Client: The target is the RsbT co-antagonist protein RsbRD N-terminal domain-containing protein from Actinomycetota: MLTRRFIKMIETRADKVAKLWLKEVRQSKYTPTYHRFPEELLFERAMAIYERLGYWLSPETKKEEIRHFYMNLGARRFQEGFKLDEVIMAIILLKRYLWLEVLSEGLTSTNLELYQALELNNQVVLYFDRSIYYTTQGFMEALESAQAVGQV

The starting minibinder is: MSEIERYLQRVRRLLLESKLENLRDLYDFVKRSLARVSDPEDAEAYEEVLDQLATQHREVAEYADRVKAADEAEDQ

The two are predicted to dock like this:
């Protein structure tokens, strides 16, 4: 299936795609805290997604595992001093560089290939929409917990 | 919380901008791919997808404009 081929391709090229993402988050005006954060840690964060893309996108992966991962990600970004909007932008950029790499592989020429590319796009969009939702929840819970402690 | 509300407004607008960007990238990809299509029935399907993507982009862009206007009015 074309979809499985593209997923495997991204996993095989994970370090390339992660380096492109890293370069962007370290220069974008939308992700200022990322400019100062250690590059190796940022690279490892992108690799955690790209090198196991099949796991993240699989309908067989338990939704609770995905929720727990992104809830924790959001809480950790808060503790590390990131702002919510730049964290969300960094996730949007994970999606963008993944998708640009898929699109760069080559043009389609049949109906079957077209609809498989559309299906993959839909899977990727849905996954990242959910990841952003859970990241936001985790960030907000950490923020609220910190504000409650500060009121003592 | 005012800070939380501001974050959520910015997140909503970022998500809308991301959706518009995705639709543009996909449209450009399908349009470039169409030049490689030799089967007329396949080409018709590509044209239908291009029309659908353009319609979705227009609808999302109109919604994004309304959200931006509402956010700016609330900030006044």
């Amino acid at each position: 299936m074309l979809t499985r081929r593209f997923i495997k391709m991204i996993e095989t090229r994970a370090d390339k795609v992660a380096k492109l993402w890293l370069k962007e988050v370290r220069q974008s005006k939308y992700t200022p805290t990322y400019h100062r954060f250690p590059e190796e840690l940022l690279f490892e964060r992108a690799m955690a997604i790209y090198e196991r893309l099949g796991y993240w996108l699989s309908p067989e992966t338990k939704k609770e595992e995905i929720r727990h991962f992104y809830m924790n990600l959001g809480a950790r970004r808060f503790q590390e001093g990131f702002k919510l909007d730049e964290v969300i932008m960094a996730i949007i950029l994970l999606k963008r560089y993944l998708w640009l790499e898929v699109l760069s592989e080559g043009l389609t020429s049949t109906n079957l290939e077209l609809y498989q590319a559309l299906e993959l796009n839909n899977q990727v969009v849905l996954y990242f929409d959910r990841s952003i939702y859970y990241t936001t929840q985790g960030f907000m819970e950490a923020l609220e917990s910190a504000q409650a402690v500060g009121q003592v | 919380m005012s800070e939380i509300e501001r974050y959520l407004q910015r997140v909503r607008r970022l998500l809308l901008e991301s959706k518009l960007e995705n639709l543009r990238d996909l449209y450009d990809f399908v349009k470039r791919s169409l030049a490689r299509v030799s089967d007329p029935e396949d080409a018709e399907a590509y044209e239908e997808v291009l029309d659908q993507l353009a319609t979705q982009h227009r609808e999302v862009a109109e919604y994004a404009d309304r959200v931006k206007a509402a956010d700016e009015a609330e900030d006044q």

Consultant: All structures and binding outcomes here are computed from models of the complex rather than measured.

Client: What does F29→S do in the binder's first helix?

Consultant: This variant is predicted to bind far worse. F29 rests against the target's L103, L107 and T108, whereas serine reaches only L103. The binder's R32 and S33 also lose contacts, suggesting that the ring supports its neighbors.

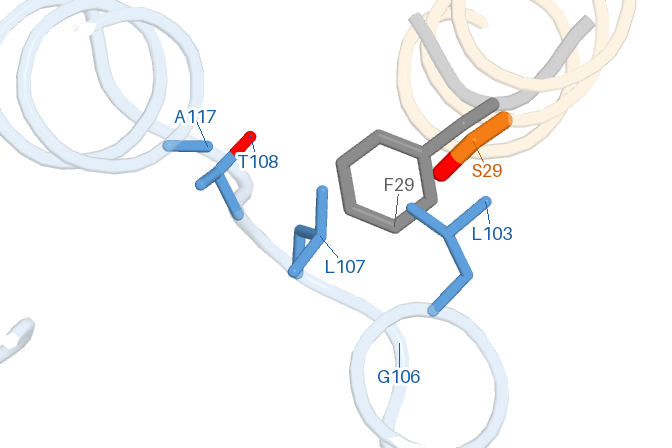
F29→S beside target L103, L107 and T108, with the old side chain gray, the new one orange and target residues blue. These views use one predicted model apiece and draw its polar contacts as dashes; a bond that most other predictions lack is treated as absent in the text.

Client: And F29→L?

Consultant: Predicted binding is again far worse than the parent's. Leucine touches the target's L103, G106 and L107 but misses T108, and the binder's R32 and R36 lose L107. Being hydrophobic is apparently not enough here.

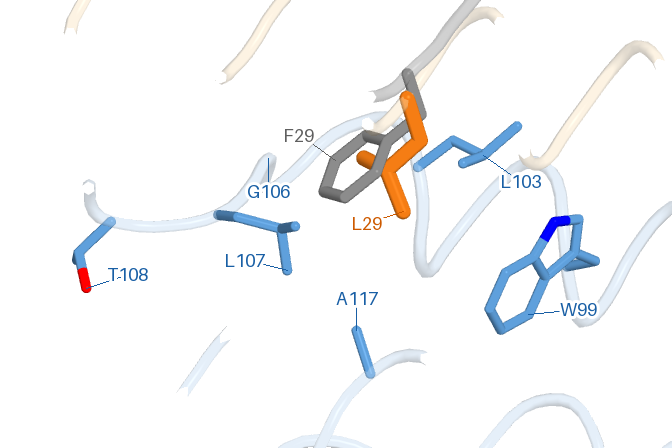
F29→L with target L103, G106, L107 and T108.

Client: What about S33→Y, a turn further along?

Consultant: It is predicted to bind much worse. Serine hydrogen-bonds to the side chain and backbone of target T108. Tyrosine bonds to the backbone of S109 and T110 instead, and the binder's F29, R32 and R36 lose contacts with that loop. The ring probably crowds a tight fit.

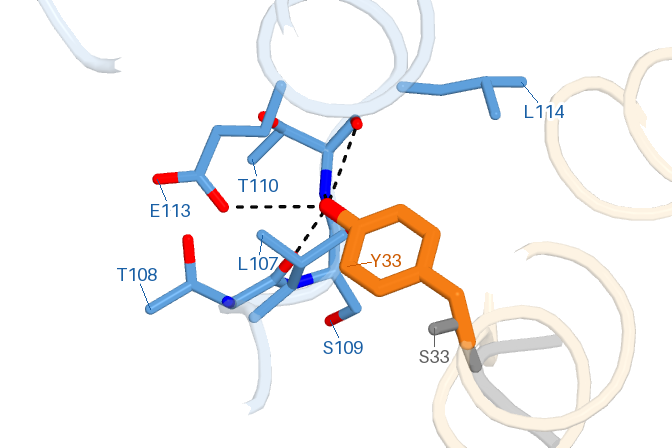
S33→Y with target L107, T108, S109 and T110.

Client: How does A45→F fare in the second helix?

Consultant: Predicted binding is about the same, so the parent stays. Alanine only grazes the target's N111, L114 and Y115, while phenylalanine lies against them. The binder's D42 loses its contact with T110, which may offset the gain.

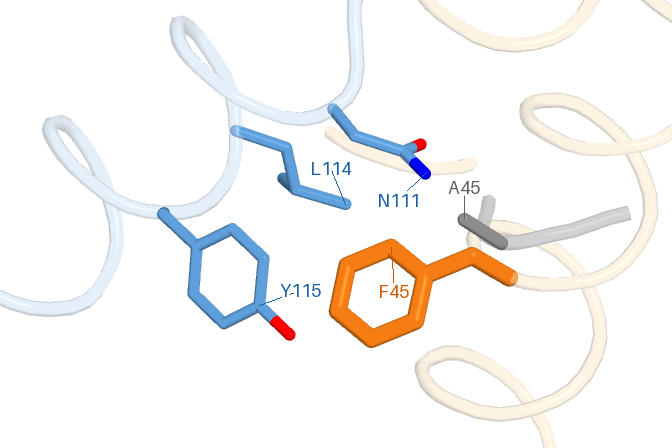
A45→F with target N111, L114 and Y115.

Client: What happens with N22→H in the first helix?

Consultant: The variant is predicted to bind better and becomes the parent. Histidine keeps asparagine's hydrogen bond to target N121 and adds contacts with W99 and V125. A ring that is both polar and able to cover nonpolar surface seems to suit this spot, although the binder's S18 loses its bond to K95.

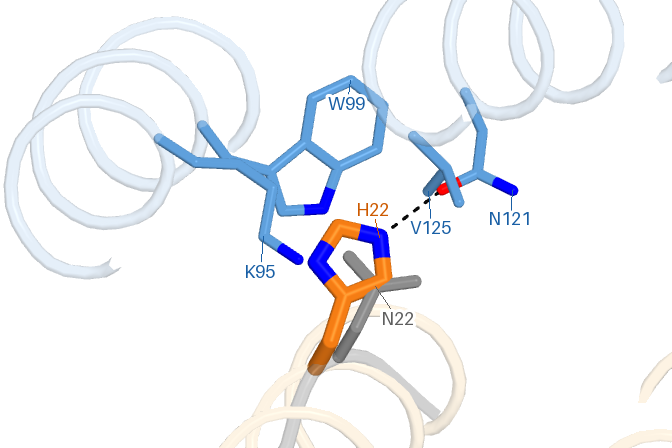
N22→H with target W99, N121 and V125.

Client: And D25→N nearby?

Consultant: There is no real change in predicted binding, and D25 stays. Neutral asparagine gives up the salt bridge to target R96 and merely brushes L100 and L103. That bridge may matter little because the binder's E21 also pairs with R96.

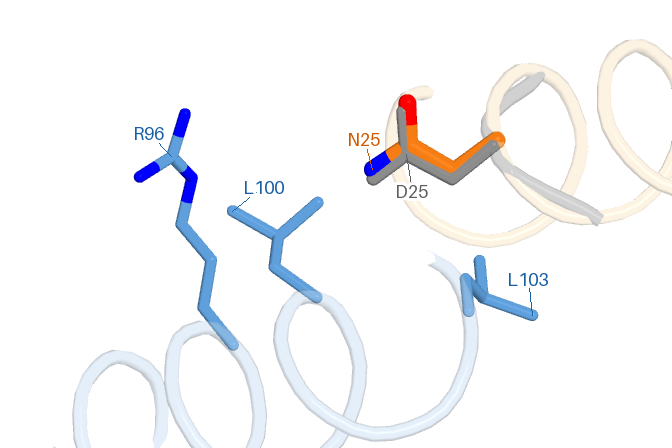
D25→N with target R96, L100 and L103.

Client: What of L14→R, earlier in that helix?

Consultant: It is predicted to bind worse. Leucine sits against the target's D85 and M89, while arginine touches Y30 instead and forms no salt bridge with D85. The binder's L15 also loses I132, so the long, charged side chain probably unsettles the hydrophobic packing.

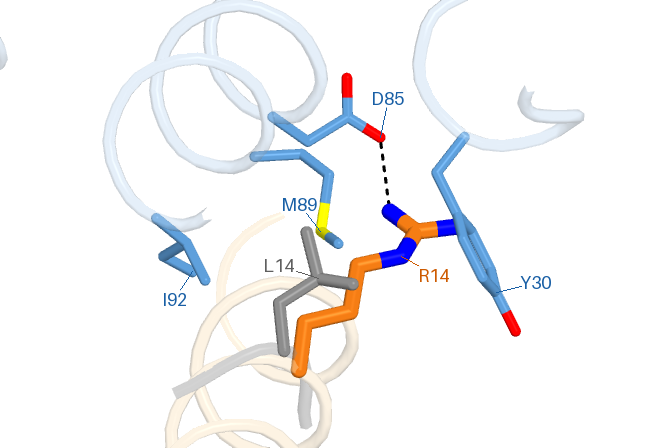
L14→R with target Y30, D85 and M89.

Client: How about Y46→F in the second helix?

Consultant: The prediction is for worse binding. Tyrosine hydrogen-bonds to target T108 and the backbone of S109 and T110. Phenylalanine still lies against that loop and L114, but it has no hydroxyl, and the missing bonds likely explain the loss.

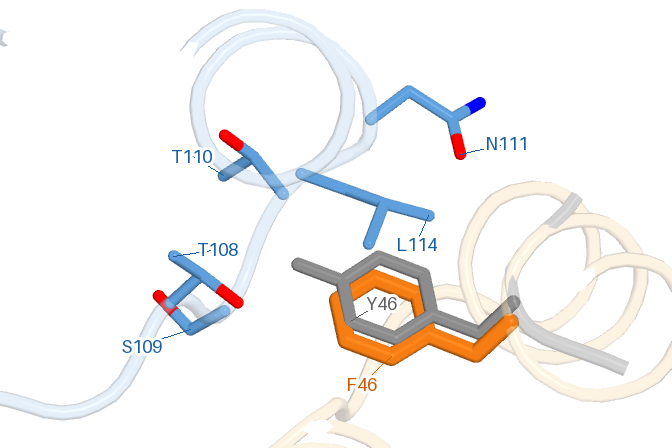
Y46→F with target T108, S109, T110 and L114.

Client: What does V30→R do in the first helix?

Consultant: This variant is predicted to bind far worse. Valine makes a nonpolar contact with target L114. With arginine, the binder has no reliable modeled placement, so I can only infer that a bulky, charged group fits poorly there.

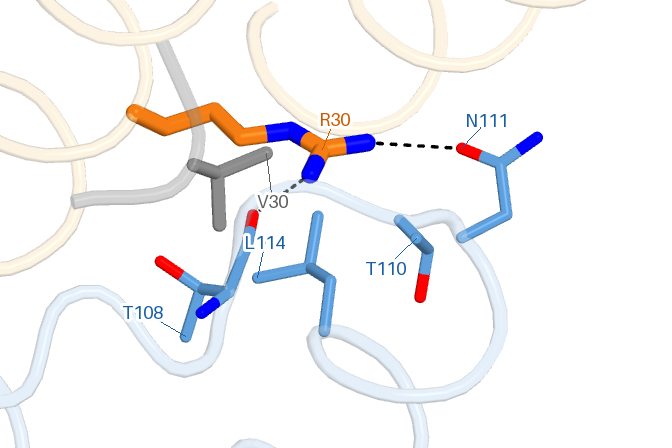
V30→R with target T108, T110 and L114.

Client: And V37→I, in the binder's loop?

Consultant: Worse binding is predicted. Both side chains touch target S109, but with isoleucine the binder's Y46 loses its hydrogen bond to that residue's backbone. The extra carbon may nudge the two loops out of alignment.

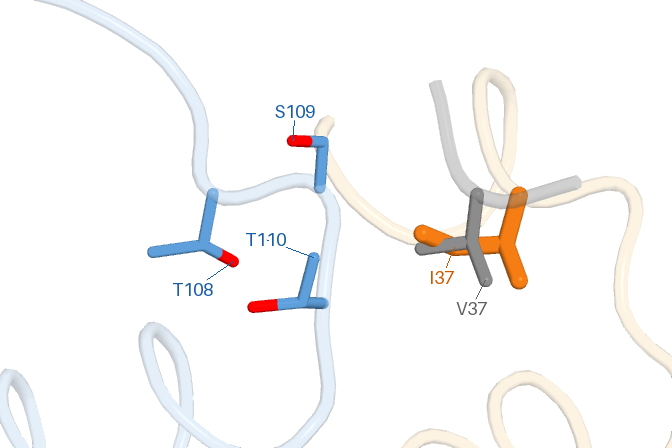
V37→I with target T108, S109 and T110.

Client: What about Y46→S?

Consultant: It is predicted to bind far worse than the parent. The modeled arrangement is too uncertain to read contacts from. Serine has a hydroxyl, but presumably cannot carry it to the target's T108–T110 loop or cover L114 as tyrosine does.

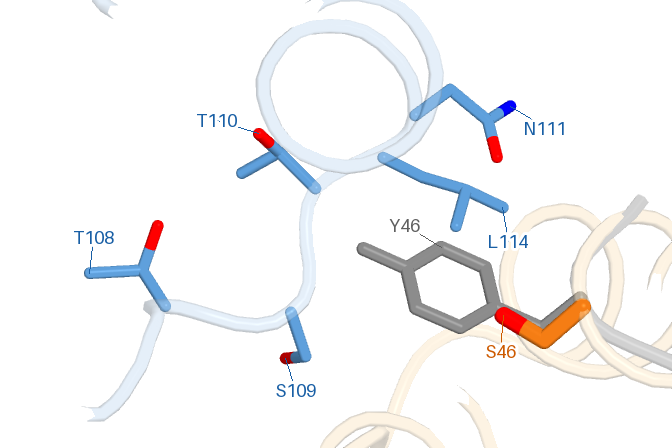
Y46→S with target T108, S109, T110 and L114.

Client: How does Y7→Q fare, near the binder's N-terminus?

Consultant: Predicted binding is better, and this replacement joins H22 in the new parent. Tyrosine leans on the target's K83 and L84. Glutamine touches K83 and D85 and hydrogen-bonds to the backbone of L84, while the binder's L8 gains contact with L84. The slimmer amide probably lets this end settle better, though the binder's L26 loses L118.

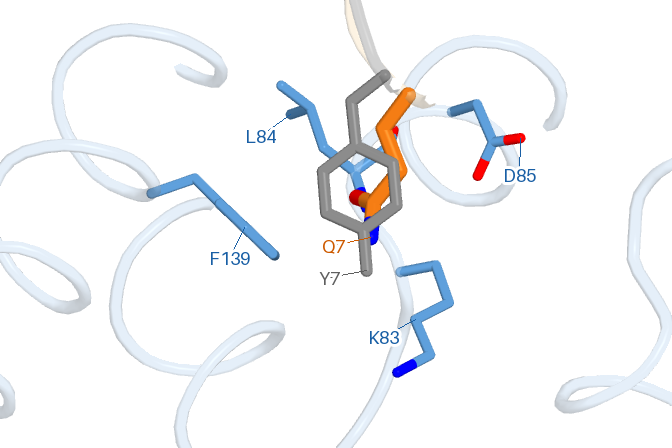
Y7→Q with target K83, L84 and D85.

Client: And H22→I?

Consultant: That variant is predicted to bind worse. Isoleucine touches only target K95, giving up histidine's contacts with W99 and V125 and its bond to N121. Asparagine also made that bond, which suggests that this position benefits from a polar group.

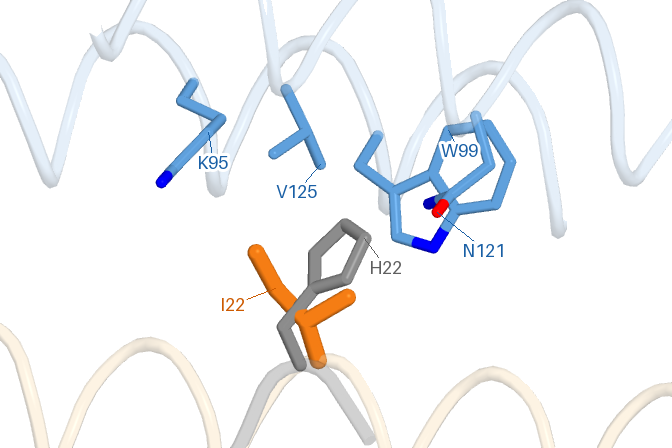
H22→I with target K95, W99, N121 and V125.

Client: What happens with S18→D, a turn earlier?

Consultant: Predicted binding is essentially unchanged, so serine remains. Aspartate keeps the contact with target I92 and adds a salt bridge to K95. Meanwhile, the binder's D25 loses its bridge to R96, and the two changes may cancel.

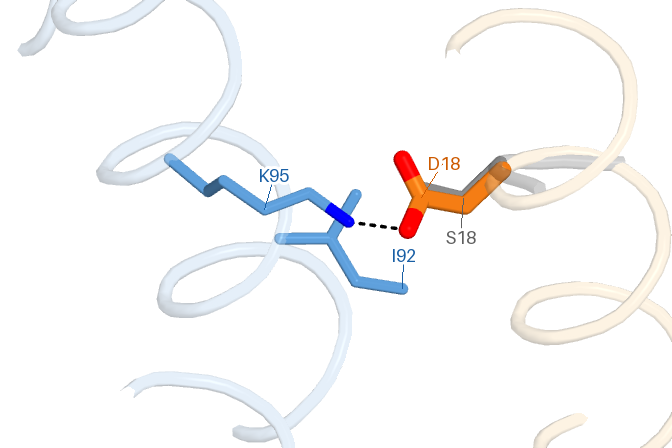
S18→D with target I92 and K95.

Client: What about F29→G?

Consultant: It is predicted to bind worse. Without the ring, this position hardly reaches target L103 and loses L107 and T108, while the binder's R32 and R36 also lose L107. The contacts don't explain why the drop is smaller than with serine or leucine, though the parent now differs.

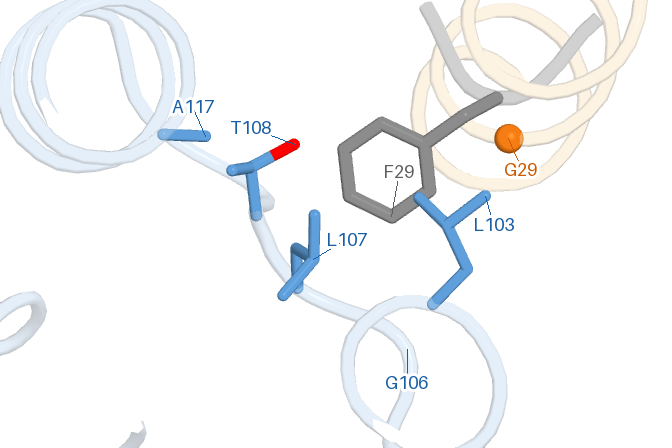
F29→G with target L103, L107 and T108.

Client: And F29→W?

Consultant: The variant is predicted to bind about as well as the parent, which keeps F29. Tryptophan preserves the contacts with the target's L103, L107 and T108, reaches A117 and hydrogen-bonds to the backbone of G106. Covering this patch with an aromatic ring seems to matter more than those extras.

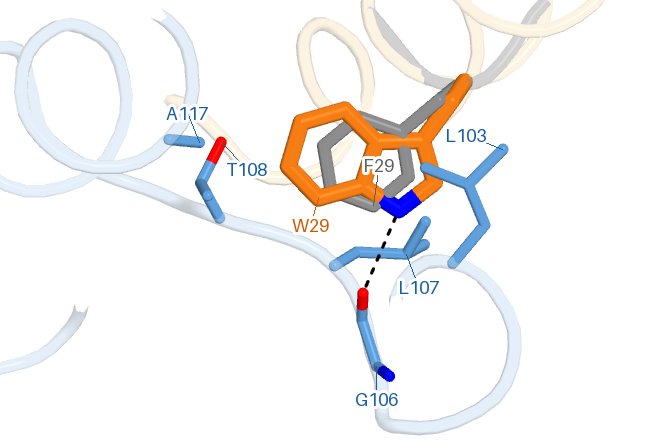
F29→W with target L103, G106, L107, T108 and A117.

Client: What does A45→I do?

Consultant: Predicted binding stays about level, and alanine is retained. Isoleucine makes fuller contact with the target's N111 and Y115, and the binder's L26 regains L118, but its Y46 loses the bond to S109's backbone. As with phenylalanine, added bulk seems to trade one contact for another.

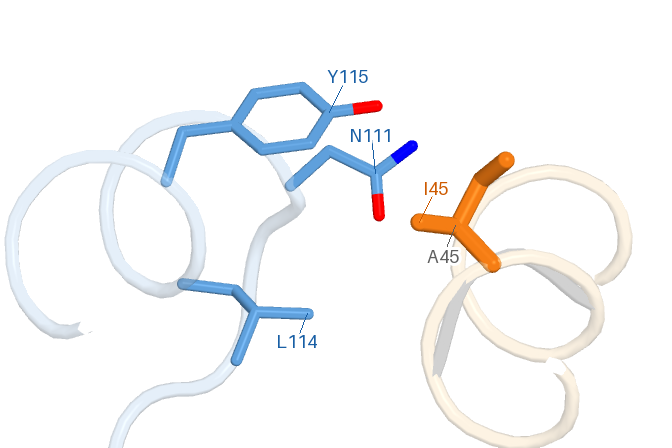
A45→I with target N111, L114 and Y115.

Client: Which design is best overall?

Consultant: The one carrying Y7→Q/N22→H is predicted to bind far better than the start, with a confidently modeled interface. Its sequence is: MSEIERQLQRVRRLLLESKLEHLRDLYDFVKRSLARVSDPEDAEAYEEVLDQLATQHREVAEYADRVKAADEAEDQ

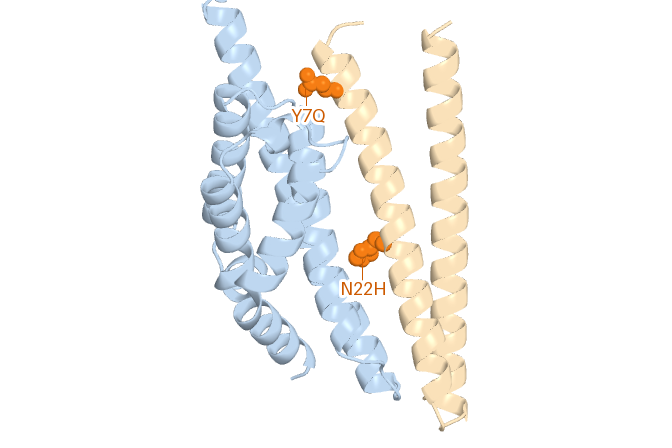
The whole final complex, with the target pale blue, the binder pale orange and the side chains changed by Y7→Q/N22→H as orange spheres.

Client: What does this target want from a binder?

Consultant: Around the target's L107–T110 loop, the predictions favor a close fit: a large aromatic at binder position 29, a small hydrogen-bonding serine at 33, and tyrosine at 46 for both its ring and its hydroxyl. Compact valines suit 30 and 37.

Further along the interface, they favor histidine at 22 to meet the target's W99, N121 and V125, leucine at 14 against M89, and glutamine at 7 to bond with L84's backbone. The binder's I4, L8, V11, L15 and V49 add hydrophobic contacts, and R10 and E21 add salt bridges, but these positions are untested.

Extra bulk at 45 and the charge changes at 18 and 25 bring no predicted gain. The predictions argue against shrinking 29 or 46, putting arginine at 14 or 30, making 22 purely hydrophobic, or enlarging 33 or 37 beside the target's loop.